# Designing a minibinder against a trafficking protein particle complex subunit

The target is a eukaryotic trafficking protein particle complex subunit.

Target sequence: MPINAYFVIVAKDCPIYELEISTSKRTDQSQLKQFVLHASLDVVEELQWTTNNLYLKSIDKFNEFNIYGFVTAGNVRFLLLFENDKKNDDTIKNFFSDVFELYIKIQMNPFYELYSPITSQDFDNRVKQLANKYIT

Starting binder sequence: SNLSKEELIEIAKEILEEYKEATKKVKNKQELYRALRKYNRKLRKEVKNEEVIKKALMLFFEVFKEKMEILEELERQ

Structure prediction before any mutation:
Amino acid sequence: MPINAYFVIVAKDCPIYELEISTSKRTDQSQLKQFVLHASLDVVEELQWTTNNLYLKSIDKFNEFNIYGFVTAGNVRFLLLFENDKKNDDTIKNFFSDVFELYIKIQMNPFYELYSPITSQDFDNRVKQLANKYIT
Amino acid sequence: SNLSKEELIEIAKEILEEYKEATKKVKNKQELYRALRKYNRKLRKEVKNEEVIKKALMLFFEVFKEKMEILEELERQ
């Protein structure tokens, strides 16, 4: 079964990291996936006040897209969109939690400007490895 | 809510026009994402009907896509 997913880290309403996770080559729908993920941020804001959990589970369904959310302290939100497919909650939760640990290490770097785009190649490589482990 | 589906559709149309006008003034991607957040928040607050909201968002997407393509072309220059 083909996997088409899109992962974004958003800080202050702007993406600071984006990753297309696909078993097939698809580049012509990234704008729609970006739009849908950003449109779901207001659903995230409503849901985050209803729970103490970082993992919000499925937050929205938009056409064939299933959106999952994870909210950290501050203004940083993790979003994952699946097209026509979904994984179980434990798998998605573990993916978010492991990426969050990587993000914490980025924040611990005194040269990283908070909320700025993440340009670390090591971070990108490690997130891709986590995507292969949990999602593809 | 006391509003009919038709009345909610009219409210959504007004918000879409405000969003269109706001995107004309957008200068970069960050401003485009922030405009989307502002008007999607207004849409969800005032309409409160998921079917109407989702249909309106597809029209928001067409506006977003057109502006994003312009902004991406400018970045290449």
């Amino acid at each position: 079964m083909p996997i088409n997913a899109y992962f974004v880290i958003v800080a202050k309403d702007c993406p600071i990291y984006e990753l297309e996770i696909s078993t097939s080559k698809r580049t012509d729908q990234s704008q729609l996936k970006q739009f849908v993920l950003h449109a779901s941020l207001d659903v995230v804001e409503e849901l985050q006040w209803t729970t103490n959990n970082l993992y919000l589970k499925s937050i929205d369904k938009f056409n064939e897209f299933n959106i999952y959310g994870f909210v950290t302290a501050g203004n940083v939100r993790f979003l994952l969109l699946f097209e026509n497919d979904k994984k179980n909650d434990d798998t998605i939760k573990n993916f978010f939690s492991d990426v969050f640990e990587l993000y914490i290490k980025i924040q611990m770097n005194p040269f990283y400007e908070l909320y700025s785009p993440i340009t670390s190649q090591d971070f990108d490589n490690r997130v891709k490895q986590l995507a292969n482990k949990y999602i593809t | 809510s006391n509003l009919s589906k038709e009345e909610l559709i009219e409210i959504a149309k007004e918000i879409l026009e405000e969003y269109k006008e706001a995107t004309k003034k957008v200068k970069n991607k960050q401003e485009l994402y922030r405009a989307l957040r502002k008007y999607n928040r207004k849409l969800r607050k005032e309409v409160k009907n998921e079917e109407v909201i989702k249909k309106a968002l597809m029209l928001f997407f067409e506006v977003f896509k057109e502006k994003m393509e312009i902004l991406e072309e400018l970045e290449r220059q």

All structures and binding effects here are computed predictions, not measurements.

## Trial 1

Does methionine in place of the binder's Leu57 help or hurt?

Result: It is predicted to hurt badly. Leu57, on the binder's third helix, nestles against the target's Phe35, Ala39 and Phe62. Methionine reaches the phenylalanines but misses Ala39, suggesting that this hydrophobic patch needs leucine's branched shape.

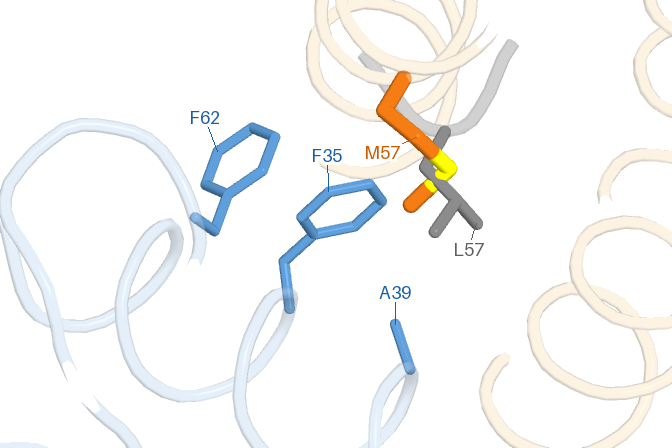
Methionine in place of Leu57 near Phe35, Ala39 and Phe62, with the old side chain gray, the new one orange and target residues blue. Throughout, dashed lines are the polar contacts of just the one model drawn; the text follows the consensus of the predictions, so the two can differ.

## Trial 2

Does the variant with leucine in place of the binder's Tyr33 lose affinity?

Result: Yes, predicted affinity falls. Tyr33, on the second helix, lies against the target's Pro15 and His38 and hydrogen-bonds to Gln34. Leucine keeps the packing partners but cannot make that bond, and probably covers this surface less well than a flat ring.

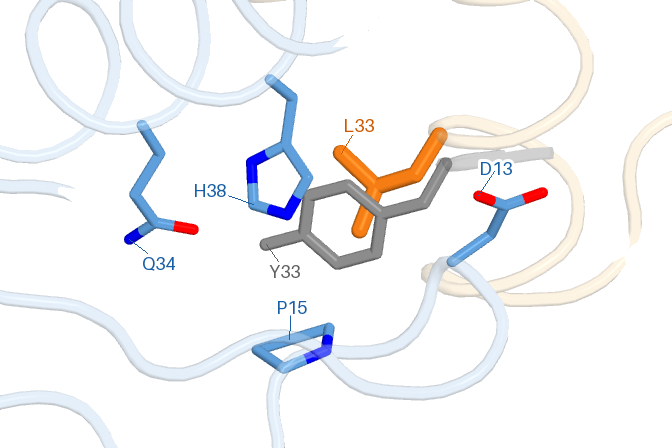
Leucine in place of Tyr33, with the target's Asp13, Pro15, Gln34 and His38.

## Trial 3

What is the binding consequence of glutamate in place of the binder's Leu57 plus methionine in place of Phe61?

Result: A steep predicted decline. In the parent, the best design so far, these residues together cover the target's Gln31, Leu32, Phe35, Ala39 and Phe62. The variant cannot be placed reliably on the target. A charge in this oily patch is a plausible cause, but the swaps cannot be judged separately.

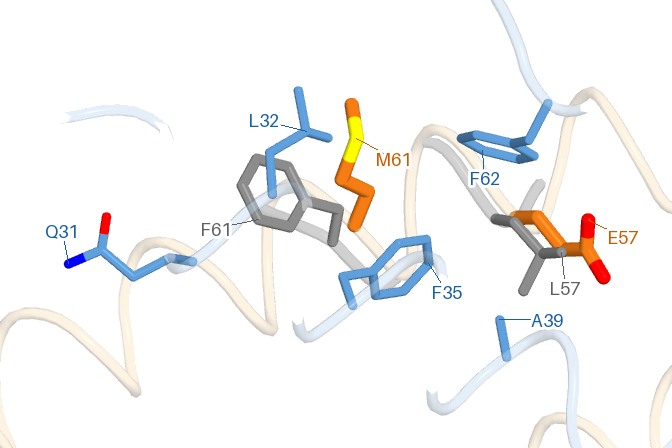
Glutamate in place of Leu57 and methionine in place of Phe61, with the target's Gln31, Leu32, Phe35, Ala39 and Phe62.

## Trial 4

How would you describe the impact of alanine in place of the binder's Asn40?

Result: Negative, by prediction. Asn40, on the second helix, hydrogen-bonds to the target's Asp42 and the backbone of Ala39. Alanine merely rests against Ala39. The binder shifts and its Arg41 loses its salt bridges, so the asparagine may help hold the helix in position.

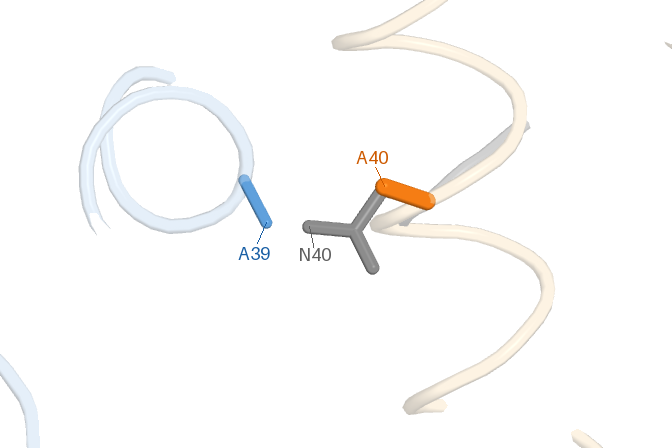
Alanine in place of Asn40 near the target's Ala39, with the old binder laid onto the new pose.

## Trial 5

Does threonine in place of the binder's Lys65 help or hurt?

Result: It is expected to hurt. Either residue only grazes the target's Gln31 from the third helix, so the contacts do not explain the loss.

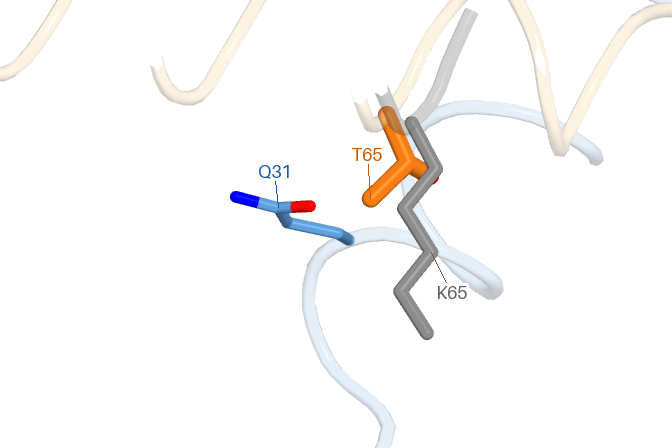
Threonine in place of Lys65, with the target's Gln31.

## Trial 6

Does the variant with asparagine in place of the binder's Tyr33 lose affinity?

Result: Yes, predicted affinity drops sharply. Asparagine hydrogen-bonds to the target's His38 but reaches neither Pro15 nor Gln34, and the binder's Gln30 leaves the target's Cys14. A new polar bond apparently cannot replace the ring's coverage.

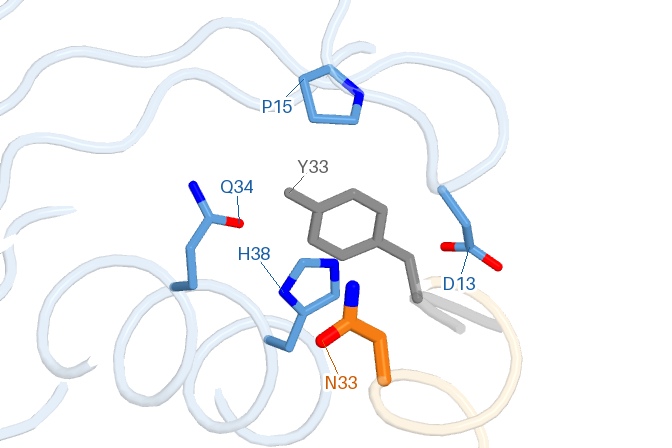
Asparagine in place of Tyr33, with the target's Asp13, Pro15, Gln34 and His38.

## Trial 7

What is the binding consequence of lysine in place of the binder's Arg37 plus leucine in place of Asn40?

Result: A large predicted decline. Arg37, on the second helix, forms salt bridges with the target's Asp13, Asp42 and Glu45; lysine misses Asp42. Leucine trades Asn40's hydrogen bonds for contact with the target's Phe35 and Ala39. The binder shifts, and its Lys54 lets go of the target's Asp60 and Lys61. Either swap could be responsible.

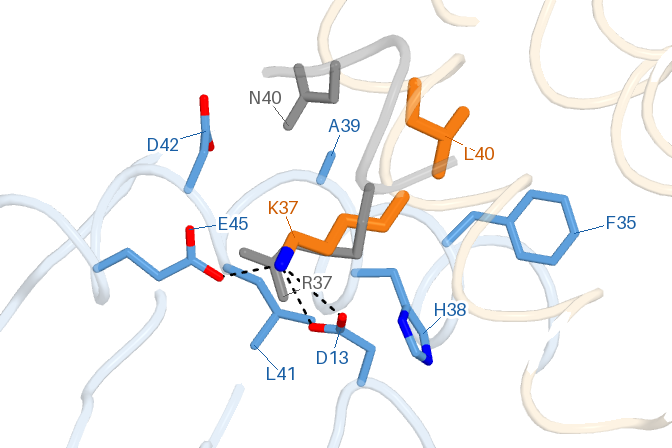
Lysine in place of Arg37 and leucine in place of Asn40, with the target's Asp13, Phe35, His38, Ala39, Leu41, Asp42 and Glu45.

## Trial 8

How would you describe the impact of lysine in place of the binder's Arg41 plus alanine in place of Lys55?

Result: Positive, by prediction, and this variant becomes the parent. On the second helix, Lys41 keeps arginine's salt bridge to the target's Glu45 but only leans against Asp42. Position 55 has no lasting target contact before or after. The contacts do not explain the gain, and neither swap can be credited alone.

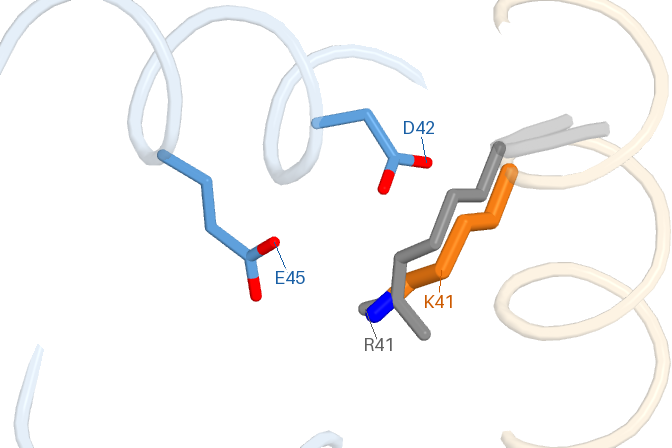
Lysine in place of Arg41, with the target's Asp42 and Glu45.

## Trial 9

Does serine in place of the binder's Tyr33 help or hurt?

Result: It is predicted to hurt severely. Like asparagine, serine hydrogen-bonds to the target's His38 while giving up Pro15 and Gln34. Leucine retained Pro15 and cost less, which suggests that bulk spanning Pro15 and His38 matters here.

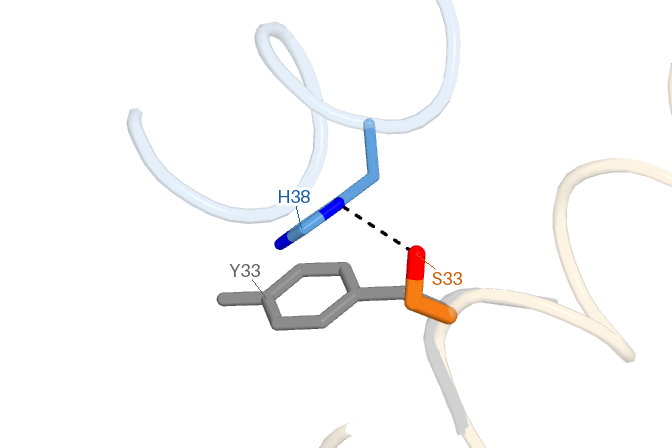
Serine in place of Tyr33 near the target's His38, with the old binder laid onto the new pose.

## Trial 10

Does the variant with threonine in place of the binder's Asn40 lose affinity?

Result: Yes, some computed affinity is lost. Threonine still hydrogen-bonds to the target's Asp42, but not to the backbone of Ala39. Alanine lacked that backbone bond too, so it is probably part of what makes asparagine suitable.

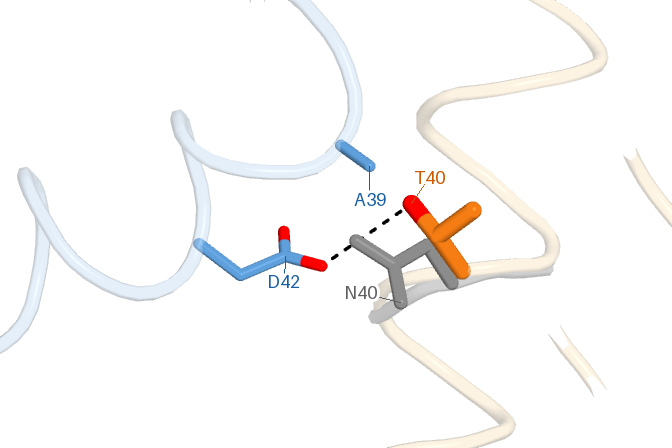
Threonine in place of Asn40, with the target's Ala39 and Asp42.

## Trial 11

What is the binding consequence of valine in place of the binder's Leu57?

Result: A major predicted decline, with no dependable bound arrangement. Valine is a carbon shorter and may fail to fill the space among the target's Phe35, Ala39 and Phe62. Since methionine also fared poorly, hydrophobicity alone seems insufficient.

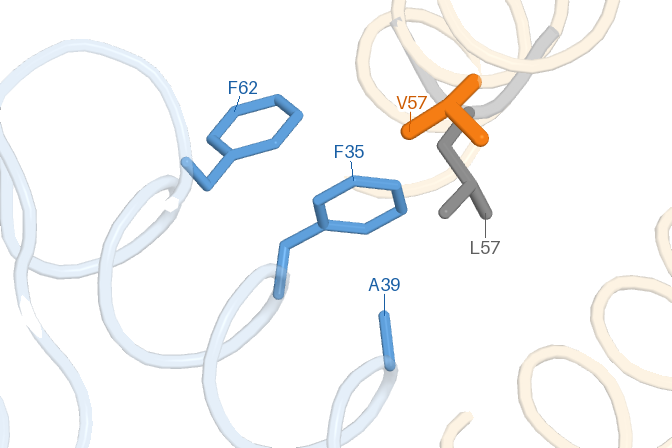
Valine in place of Leu57, with the target's Phe35, Ala39 and Phe62.

## Trial 12

How would you describe the impact of glutamate in place of the binder's Phe61?

Result: Strongly negative, by prediction. Phe61 sits against the target's Gln31, Leu32 and Phe35. Glutamate loses Gln31 and gains a hydrogen bond to Asn63, which probably cannot repay the cost of replacing a ring with a charge beside nonpolar side chains.

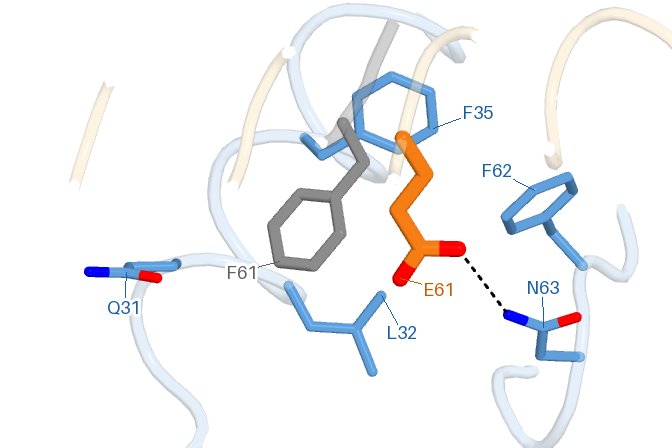
Glutamate in place of Phe61, with the target's Gln31, Leu32, Phe35, Phe62 and Asn63.

## Trial 13

Does lysine in place of the binder's Arg37, together with arginine in place of Lys54, help or hurt?

Result: The pair is expected to hurt greatly. Lys37 loses the salt bridge to the target's Asp42 and the contact with Leu41. On the third helix, Arg54 preserves lysine's links to the target's Asp60, Phe62 and Lys61 backbone. This points toward position 37, where arginine's broad tip can engage several acids, though neither swap is tested alone.

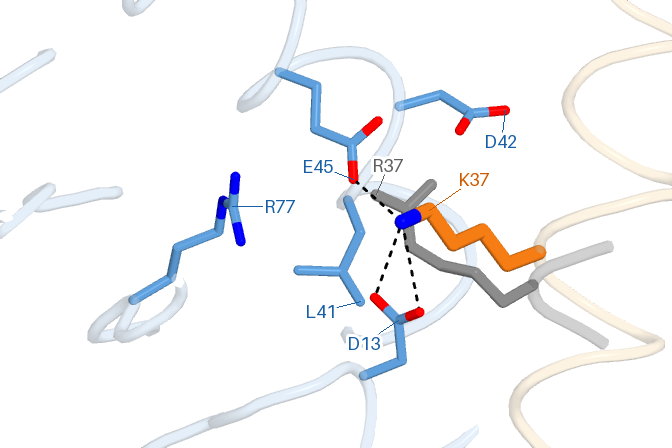
Lysine in place of Arg37, with the target's Asp13, Leu41, Asp42, Glu45 and Arg77.

## Trial 14

Does the variant with aspartate in place of the binder's Glu69 lose affinity?

Result: No, it gains predicted affinity and becomes the parent. Glu69, on the third helix, only brushes the target's Gln31, whereas the shorter aspartate hydrogen-bonds to it. The binder's Lys41 also gains a salt bridge to the target's Asp42. Either contact may contribute.

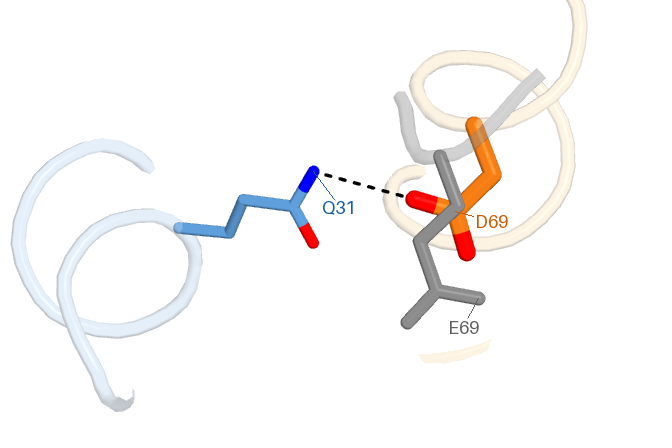
Aspartate in place of Glu69, with the target's Gln31.

## Trial 15

What is the binding consequence of tryptophan in place of the binder's Phe64?

Result: A predicted improvement, making this the parent. From the third helix, Phe64 contacts the target's Phe35, and the larger tryptophan also covers Gln31. The binder's Met58 and Lys65 settle against the target's Leu32 and Gln31, respectively. The extra packing appears to outweigh the lost hydrogen bonds from the binder's Tyr33 and Glu72 to the target's Gln34 and Gln31.

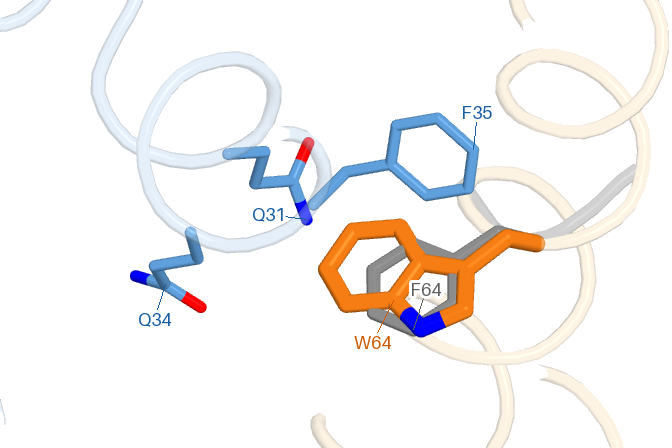
Tryptophan in place of Phe64, with the target's Gln31, Gln34 and Phe35.

## Trial 16

How would you describe the impact of histidine in place of the binder's Lys65?

Result: Negligible, by prediction, so the parent stays. Lys65 now lies along the target's Gln31 and hydrogen-bonds to it, while histidine hardly reaches it. That bond seems dispensable.

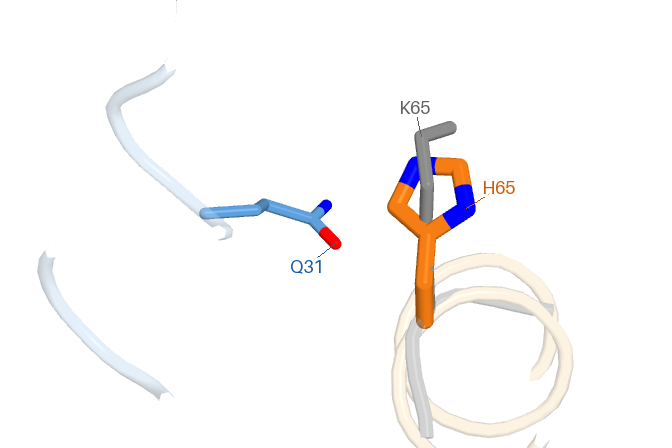
Histidine in place of Lys65, with the target's Gln31.

## Trial 17

Does proline in place of the binder's Lys65, together with alanine in place of Asp69, help or hurt?

Result: Neither, as modelled, and the parent stays. Both positions lose their hydrogen bonds to the target's Gln31, and the binder's Trp64 loses touch with it too. The binder's Tyr33 and Arg37 gain contacts with the target's His38. These may compensate, or Gln31 may matter less than the earlier gains suggest.

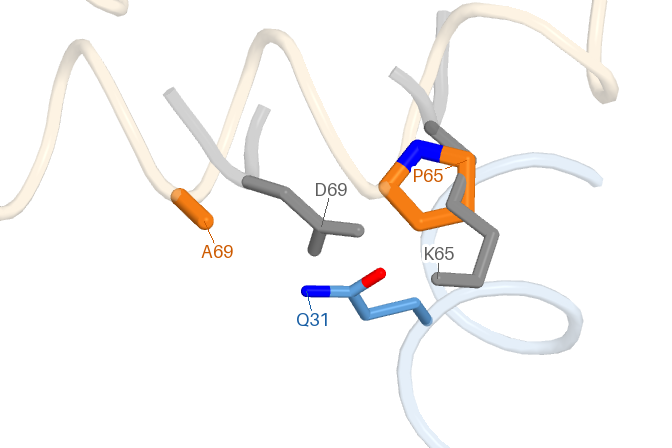
Proline in place of Lys65 and alanine in place of Asp69, with the target's Gln31.

## The final design

The best design comes from trial 15 and carries Lys41, Ala55, Trp64 and Asp69. It is predicted to bind far better than the start, with a confidently modelled interface.

Final binder sequence: SNLSKEELIEIAKEILEEYKEATKKVKNKQELYRALRKYNKKLRKEVKNEEVIKAALMLFFEVWKEKMDILEELERQ

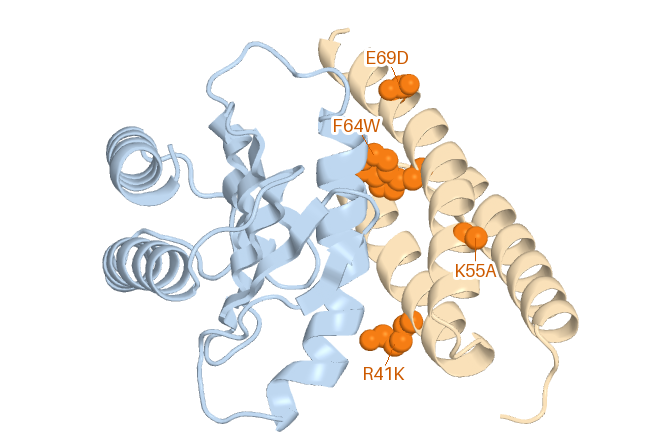
The whole final complex, with the target pale blue, the binder pale orange and side chains that differ from the start as orange spheres.

## What does this target want from a binder?

The predictions favor close-fitting nonpolar side chains around the target's Phe35: leucine at binder position 57, phenylalanine at 61 and tryptophan at 64. They also favor tyrosine at 33, spanning the target's Pro15 and His38.

Facing the target's acidic Asp13, Asp42 and Glu45, they favor positive charges, probably arginine at binder position 37, with lysine at 41 supported only alongside Ala55. Asparagine suits position 40, where it bonds to the target's Asp42 and Ala39 backbone. Near the target's Gln31, aspartate is preferred to glutamate at binder position 69, although the hydrogen bonds there appear expendable.

The predictions argue against reshaping the binder's Leu57, putting a negative charge at 61, shrinking Tyr33, giving up Asn40's backbone bond or placing threonine at 65.